# Side-chain changes in a minibinder against a bacterial TIR domain

The surface covered by the binder is a mostly helical face of a bacterial TIR domain-containing protein, where aromatic and aliphatic side chains lie among charged ones beside a short loop. All structures and outcomes described here are a model's predictions, and none is a laboratory measurement.

Target sequence: MALFSRRDLINKANSVVQKSFNTKTASKILNESYNAYSPFKSYDIFLSHSYQDAEVILGLKNTLEEKGYEVYVDWIEDRQMSRENVNAQTANQLRNRMKNCRSLFFATSDNSSDSKWMPWELGYYDGYRGKVAILPINNSSYQKDTFEGQEYLGLYNYVIDNYGVLYIKYLNGTSKSFREWVSE

Starting binder sequence: MEPKDLSDAQLILYLDEFERLQGRAPTDEEFEEIVREFGEYAEKNPMSFEEFKRRAKEFMKEFGRR

The two are predicted to dock like this:
Amino acid sequence: MALFSRRDLINKANSVVQKSFNTKTASKILNESYNAYSPFKSYDIFLSHSYQDAEVILGLKNTLEEKGYEVYVDWIEDRQMSRENVNAQTANQLRNRMKNCRSLFFATSDNSSDSKWMPWELGYYDGYRGKVAILPINNSSYQKDTFEGQEYLGLYNYVIDNYGVLYIKYLNGTSKSFREWVSE
Amino acid sequence: MEPKDLSDAQLILYLDEFERLQGRAPTDEEFEEIVREFGEYAEKNPMSFEEFKRRAKEFMKEFGRR
């Protein structure tokens, strides 16, 4: 079983961008997917994240989709593009899209663990959805001298890849496939 | 503080708590006021998630009486 690799996700995103003949950035592809949301489509995963790296998120979305999951990415805006029109209406749209997903993954890495709101956000989503897991992304800073990022893996259920199949690893060390976990 | 400065969880929480307590969606003006008044308070006053939820509920009750 393995964590998702930042390098592999970026390589996947580059392949997706190359399929557009390099006419679209990863951020634009994600934004187009966000705008193509359909309330009539069934989504397996609401992909929430603290990253600003569009390549990593696009790579993750495509990796999960290649495994056969319908993925909604909460990519309202590139931070460089601004969240200019966030209001009650867009907040309601976000909430409705999240409710239309069977589960929520919160994608994070050790470097993003400095968000003081991440434990708070996970607690909120867990109380709201009940099918919430951290999706840890291993990157080059994974080998830091501290274990601060690793402590999140011990606090919440987390997503791993086992020979191409998604598994949820529980706090007690047991695991279930995503399909079993989401159906409970 | 403005709605664009909030995390997605904060946005949804504010919307959910308002609707649960008031029985209707907030107007855009109401939403901006909630974020400005309570969001700035919460940012400046570290608190646990349960404390935040409790105080947000109290704020929304008072806000609805305006």

The binder has 66 residues, so any higher residue number belongs to the target. Its first helix lies across target A91, L94, R95, W120 and Y124, its second meets N87 and A88, and its third rests on W120. Each round changes the best design so far, called the parent.

## Round 1: L11K/I12M

In the binder's first helix, L11 rests against target V86, and I12 sits among L94, R95, M98 and Y124. Predicted binding drops with L11K/I12M, and the parent stays. The model cannot place this variant reliably. A charge at a nonpolar contact and a more flexible neighbor could each be responsible.

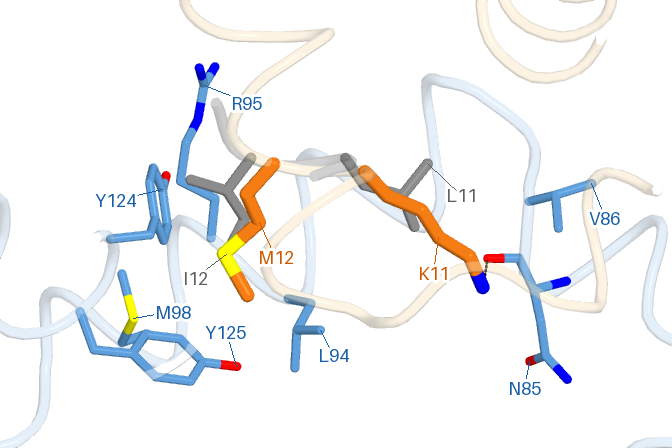
L11K/I12M near target V86, L94, R95, M98 and Y124, with old side chains in gray, new ones in orange and target residues in blue. Throughout, dashed lines are the polar contacts of just the one model drawn; a bond that most other predictions lack is treated as absent in the text.

## Round 2: S7R/L15Y

Binder S7, just before the first helix, hydrogen-bonds to target E121, while L15 lies against A91, N92 and R95. Modelled binding is diminished by S7R/L15Y, which is set aside. No dependable pose emerges. Both replacements are larger and may fit poorly where serine and leucine sit.

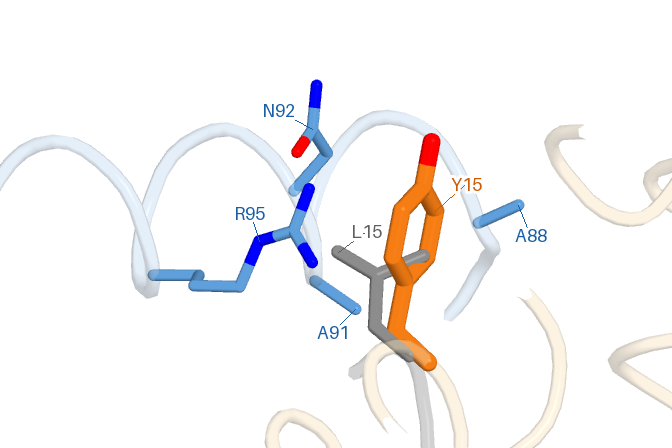
L15Y beside target A88, A91, N92 and R95.

## Round 3: D16R/E19R

Binder D16 and E19, about a helical turn apart, both form salt bridges with target R95, and D16 also hydrogen-bonds to Y124. The prediction for D16R/E19R is strongly unfavorable, so the parent is kept. The variant's position is uncertain. Reversing both charges probably turns attraction to R95 into repulsion.

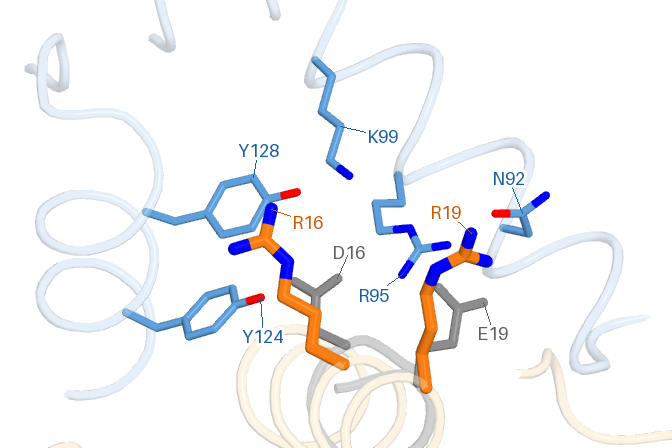
D16R/E19R laid onto the parent's pose, near target R95, K99 and Y124.

## Round 4: D8E/D28L

Binder D8, in the first helix, pairs with target R83 and touches L94, but lies near the like-charged D74. D28, in the second helix, contacts N87. The model indicates that D8E/D28L weakens the interface, and the parent stands. In a shifted pose, E8 hydrogen-bonds to Y72 and L28 meets E84. The longer acid loses the R83 salt bridge while remaining near D74, which may explain part of the cost.

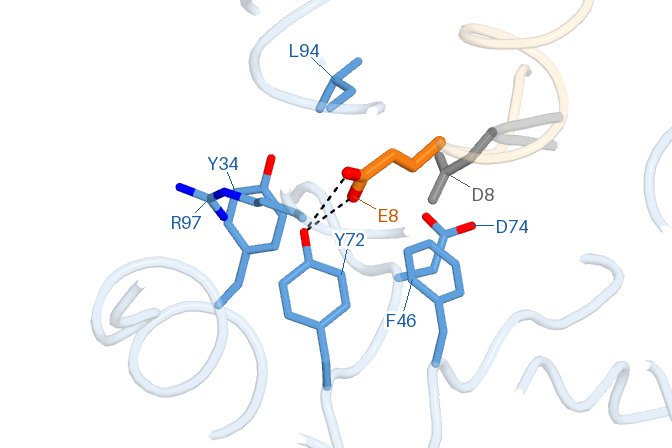
D8E near target Y72, D74 and L94, with the parent laid onto the new pose.

## Round 5: D8E/F31M

The change to D8, the partner of target R83, now accompanies one at binder F31, whose ring lies on N87, A88 and A91. Predicted affinity falls below the parent's, and D8E/F31M is discarded. No reliable placement is found. Glutamate at position 8 has now featured in two setbacks, though losing the flat ring may also matter.

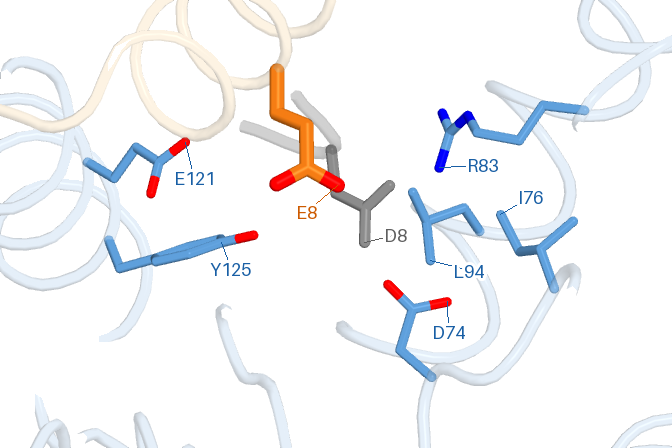
D8E laid onto the parent's pose, near target D74, R83 and L94.

## Round 6: P3Q/F31R

Binder P3, in the N-terminal loop, touches target V86, and F31 covers the adjacent N87 and A88. Relative to the parent, P3Q/F31R sharply lowers expected affinity and is not retained. The model settles on no clear pose. Neither methionine nor arginine appears to substitute well for the ring, although neither is tested alone.

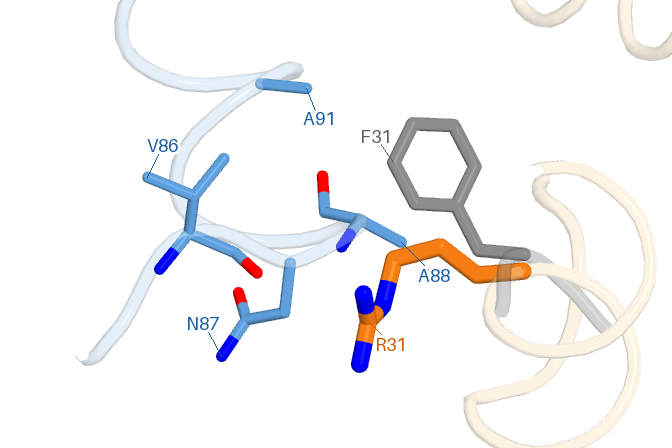
F31R laid onto the parent's pose, beside target V86, N87, A88 and A91.

## Round 7: D8S/A9I

Binder D8 sits between an attractive target R83 and a repulsive D74, and A9 touches E121, Y124 and Y125. Predicted binding rises with D8S/A9I, which becomes the parent. S8 hydrogen-bonds to D74 and keeps its L94 contact, while I9 leans on E121. Elsewhere, binder L11 reaches A91 and E43 gains a backbone hydrogen bond to K116. Relief of acid–acid repulsion is a plausible reason, but the larger residue at position 9 may also contribute.

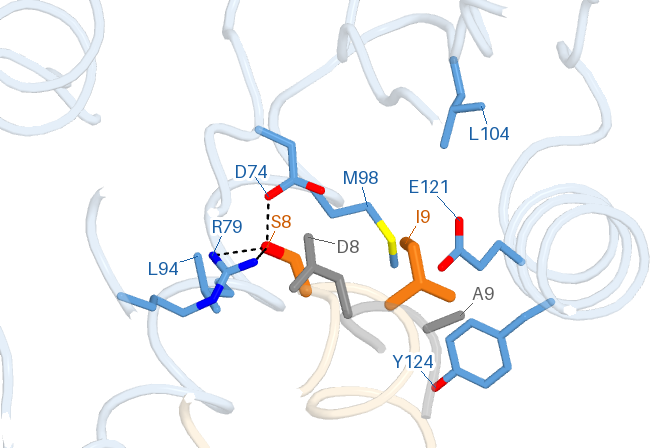
D8S/A9I among target D74, L94, E121 and Y124.

## Round 8: I9V/I12L

Binder I9 contacts target E121, and I12 contacts L94, R95 and M98. Computed binding is essentially unaffected by I9V/I12L, so the parent remains. The binder shifts, bringing V9 against W120, E121 and Y124, and L12 against A91, R95, M98 and Y124, while the S8–D74 hydrogen bond disappears. These positions seem to accept closely related aliphatic side chains.

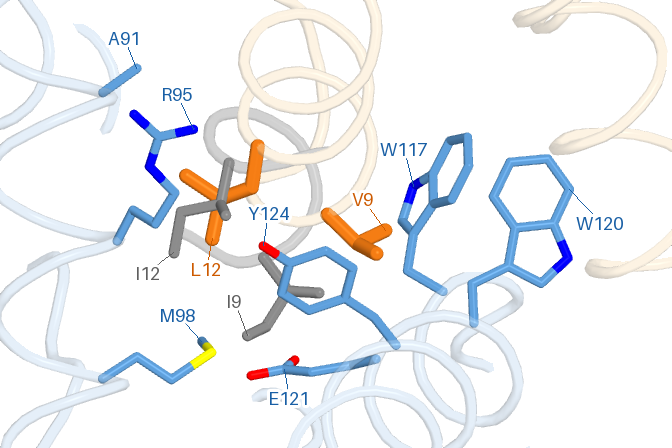
I9V/I12L near target A91, R95, M98, W120 and Y124.

## Round 9: S7D/L15A

Binder S7 hydrogen-bonds to target E121, and L15 spans A91, N92 and R95. S7D/L15A is predicted to be unfavorable and is not carried forward. D7 turns to S115 and W117, and A15 reaches only A91. Alanine probably leaves the leucine site underfilled, and aspartate is an unlikely partner for E121.

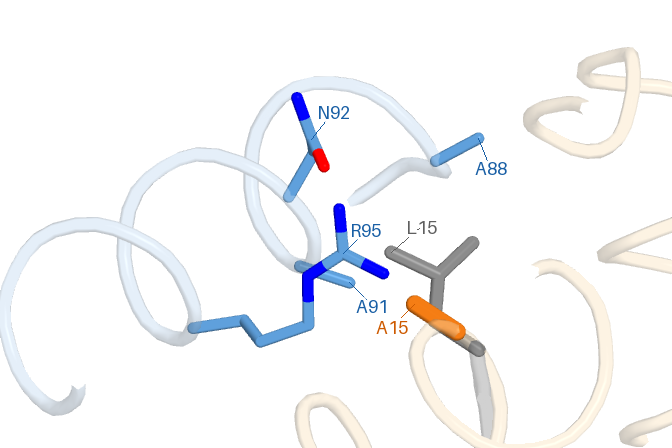
L15A facing target A88, A91, N92 and R95.

## Round 10: L11F/L15E

Binder L11 touches target V86 and A91, one turn from L15 on A91, N92 and R95. According to the model, L11F/L15E greatly weakens the interface, leaving the parent in place. The variant has no trustworthy pose. Even with R95 nearby, a carboxylate may be a poor replacement for leucine's nonpolar contact.

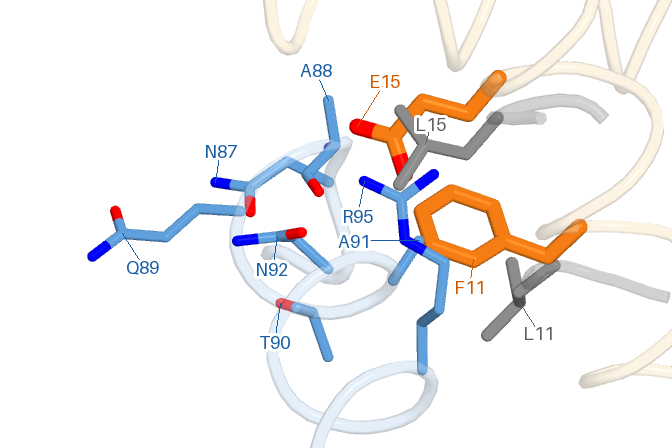
L11F/L15E laid onto the parent's pose, near target A88, A91, N92 and R95.

## Round 11: L15I/D28I

Binder L15 again starts against target A91, N92 and R95, with D28 beside N87. Expected affinity is far below the parent's, and L15I/D28I is dropped. The binding mode is unresolved. Isoleucine branches closer to the backbone than leucine, so shape may matter at position 15, but removing the polar D28 could also be costly.

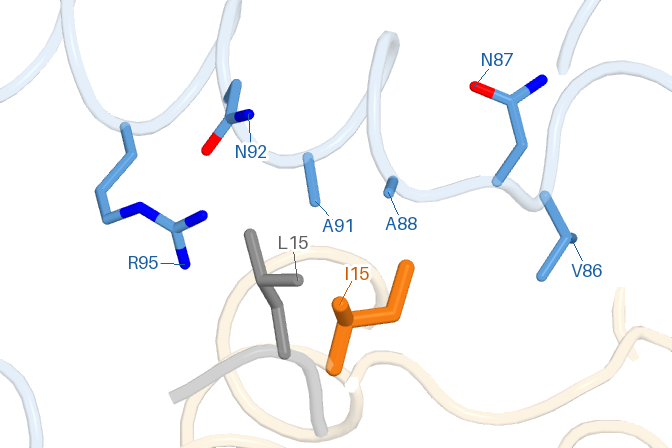
L15I beside target A88, A91, N92 and R95.

## Round 12: E19R/M47F

Binder E19 forms a salt bridge with target R95, while M47, in a loop, only grazes W120. With E19R/M47F, predicted affinity is much lower, and the parent is unchanged. No convincing pose results. As in round 3, an arginine replaces a partner of R95, suggesting repulsion even with D16 intact, though M47F may add to the loss.

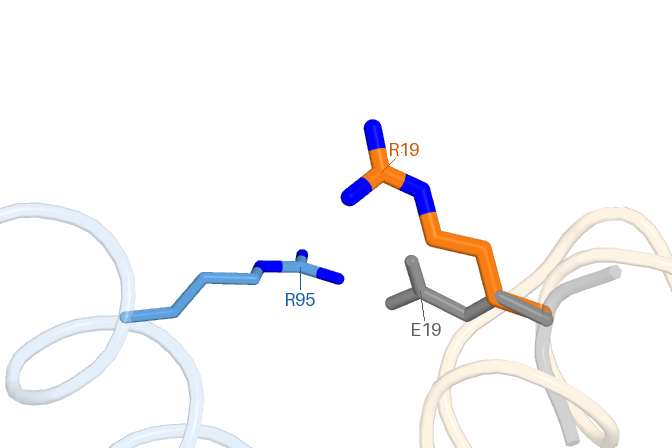
E19R laid onto the parent's pose, next to target R95.

## Round 13: L11F/E43N

Binder L11 lies on target V86 and A91. E43, in the second helix, forms a salt bridge with K116 and a hydrogen bond with W117. Modelled binding stays about level with L11F/E43N, and the parent is retained. After a shift in pose, F11 meets M81, N43 scarcely reaches W117, and binder I9 gains M98 and W120. Since phenylalanine can be accommodated here, L15E looks the likelier cause of the loss in round 10.

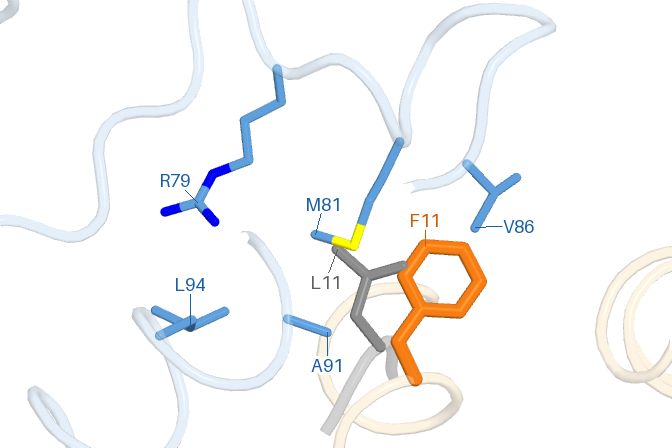
L11F near target M81, V86, A91 and L94.

## Round 14: L11A/L13I

In the first helix, binder L11 contacts target V86 and A91, and L13 contacts Y124. Predicted binding is enhanced by L11A/L13I, the new parent. Both new residues merely brush the old partners. The binder repositions, with L6 on V86, S7 on W117 and I9 on W120, while S8 loses its bond to D74. The gain may come from this reseating, since the changed residues' own contacts do not explain it.

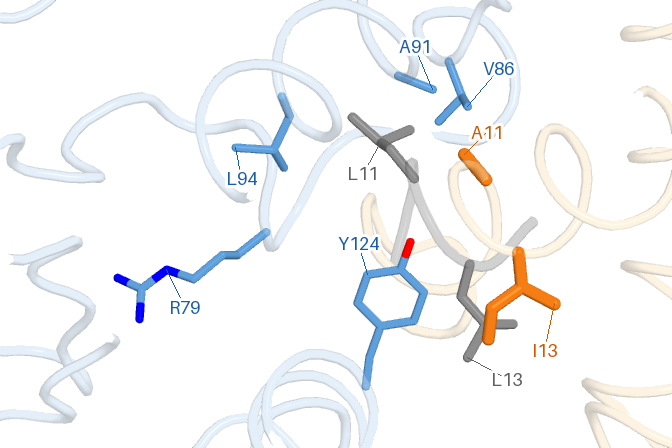
L11A/L13I near target V86, A91 and Y124.

## Round 15: D5W/L6Y

In the N-terminal loop, binder D5 pairs with target K116 and L6 touches V86. D5W/L6Y has little predicted effect and is not adopted. The pose moves, leaving W5 at the fringe of W117 and Y6 against R83, while binder V35 picks up V86. The new contacts may offset the lost salt bridge.

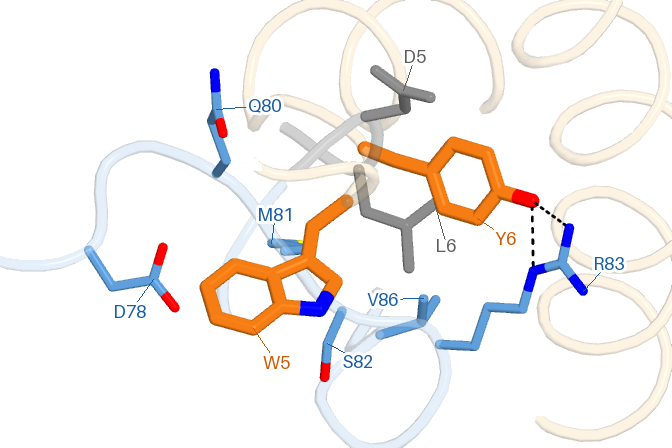
D5W/L6Y near target M81, R83 and V86, with the parent laid onto the new pose.

## Round 16: E43K/F49H

Binder E43 has no stable target contact in this parent, whereas F49, in the third helix, lies across W120, G123 and Y124. The model finds that E43K/F49H weakens the interface severely, so the parent stays. K43 only skims M118, and H49 keeps G123 and Y124 but loses W120. The pose shifts, and binder I9 leaves both target aromatics. The smaller, more polar ring probably covers this patch poorly, although the charge reversal may share responsibility.

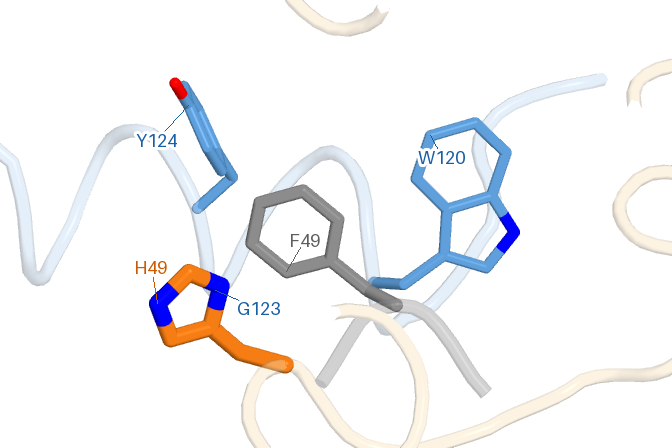
F49H against target W120, G123 and Y124.

## Round 17: L6I/E40R

Binder L6 rests on target V86, and E40, in the second helix, makes no lasting target contact. Computed affinity is diminished with L6I/E40R, which is set aside. I6 still touches V86, and R40 makes slight contact with R83. The binder shifts and I9 again loses W120 and Y124, which may account for the decline, though it is unclear which change drives the movement.

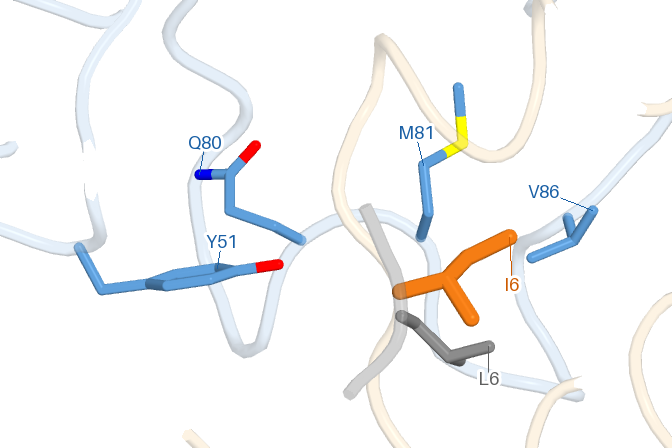
L6I near target M81 and V86, with the parent laid onto the new pose.

## Round 18: E2R/S8D

Binder E2, in the N-terminal loop, has no consistent partner, and S8 now only grazes target L94. Relative to the parent, E2R/S8D raises predicted affinity and is kept. R2 hydrogen-bonds to the backbone of V86, and D8 forms a salt bridge with R79 while packing against L94. This restores the aspartate removed in round 7, suggesting that its value depends on whether the pose places it near D74 or pairs it with R79. Either new contact could supply the gain.

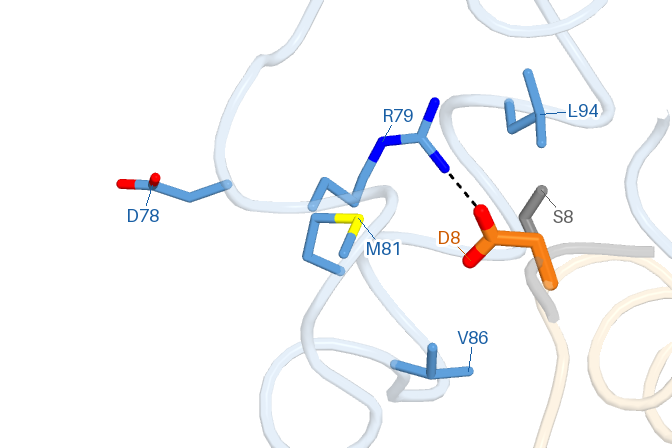
S8D near target R79, V86 and L94.

## What the target wants from a binder

The best design is that of round 18, which differs from the start by E2R/A9I/L11A/L13I. Its interface is modelled with confidence, and its predicted binding is far better than the starting design's.

Final binder sequence: MRPKDLSDIQAIIYLDEFERLQGRAPTDEEFEEIVREFGEYAEKNPMSFEEFKRRAKEFMKEFGRR

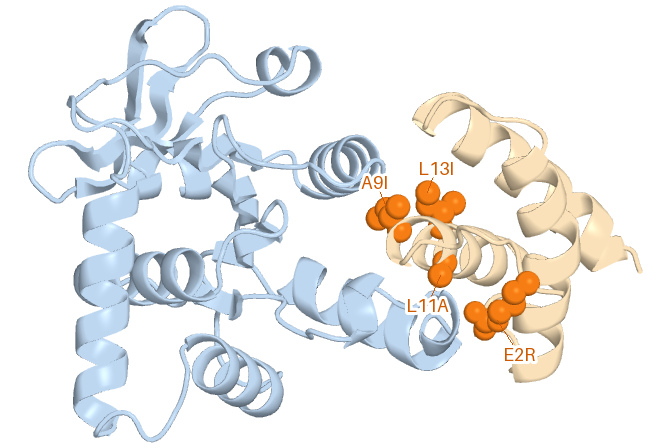
The final complex, with the target in pale blue, the binder in pale orange and side chains that differ from the start as orange spheres.

Because changes come in pairs, preferences at single positions are inferences. The predictions favor an aliphatic stripe on the binder's first helix: isoleucine or a close relative at positions 9 and 12, against target W120, Y124 and L94, and leucine at 15, against A88, A91, N92 and R95. Phenylalanines extend this surface, with binder F31 on target N87 and A88, and F49 and F52 on W120.

They also favor acids at binder positions 16 and 19 facing target R95, and, in the final pose, aspartate at 8 facing R79 together with arginine at 2 reaching the V86 backbone. Small residues suit binder positions 7 and 11, although 11 can also accommodate phenylalanine.

The predictions argue against positive charge opposite target R95 and, on the binder, against glutamate at 8, nonpolar residues at 28, and the tested replacements for S7, L15, F31 and F49.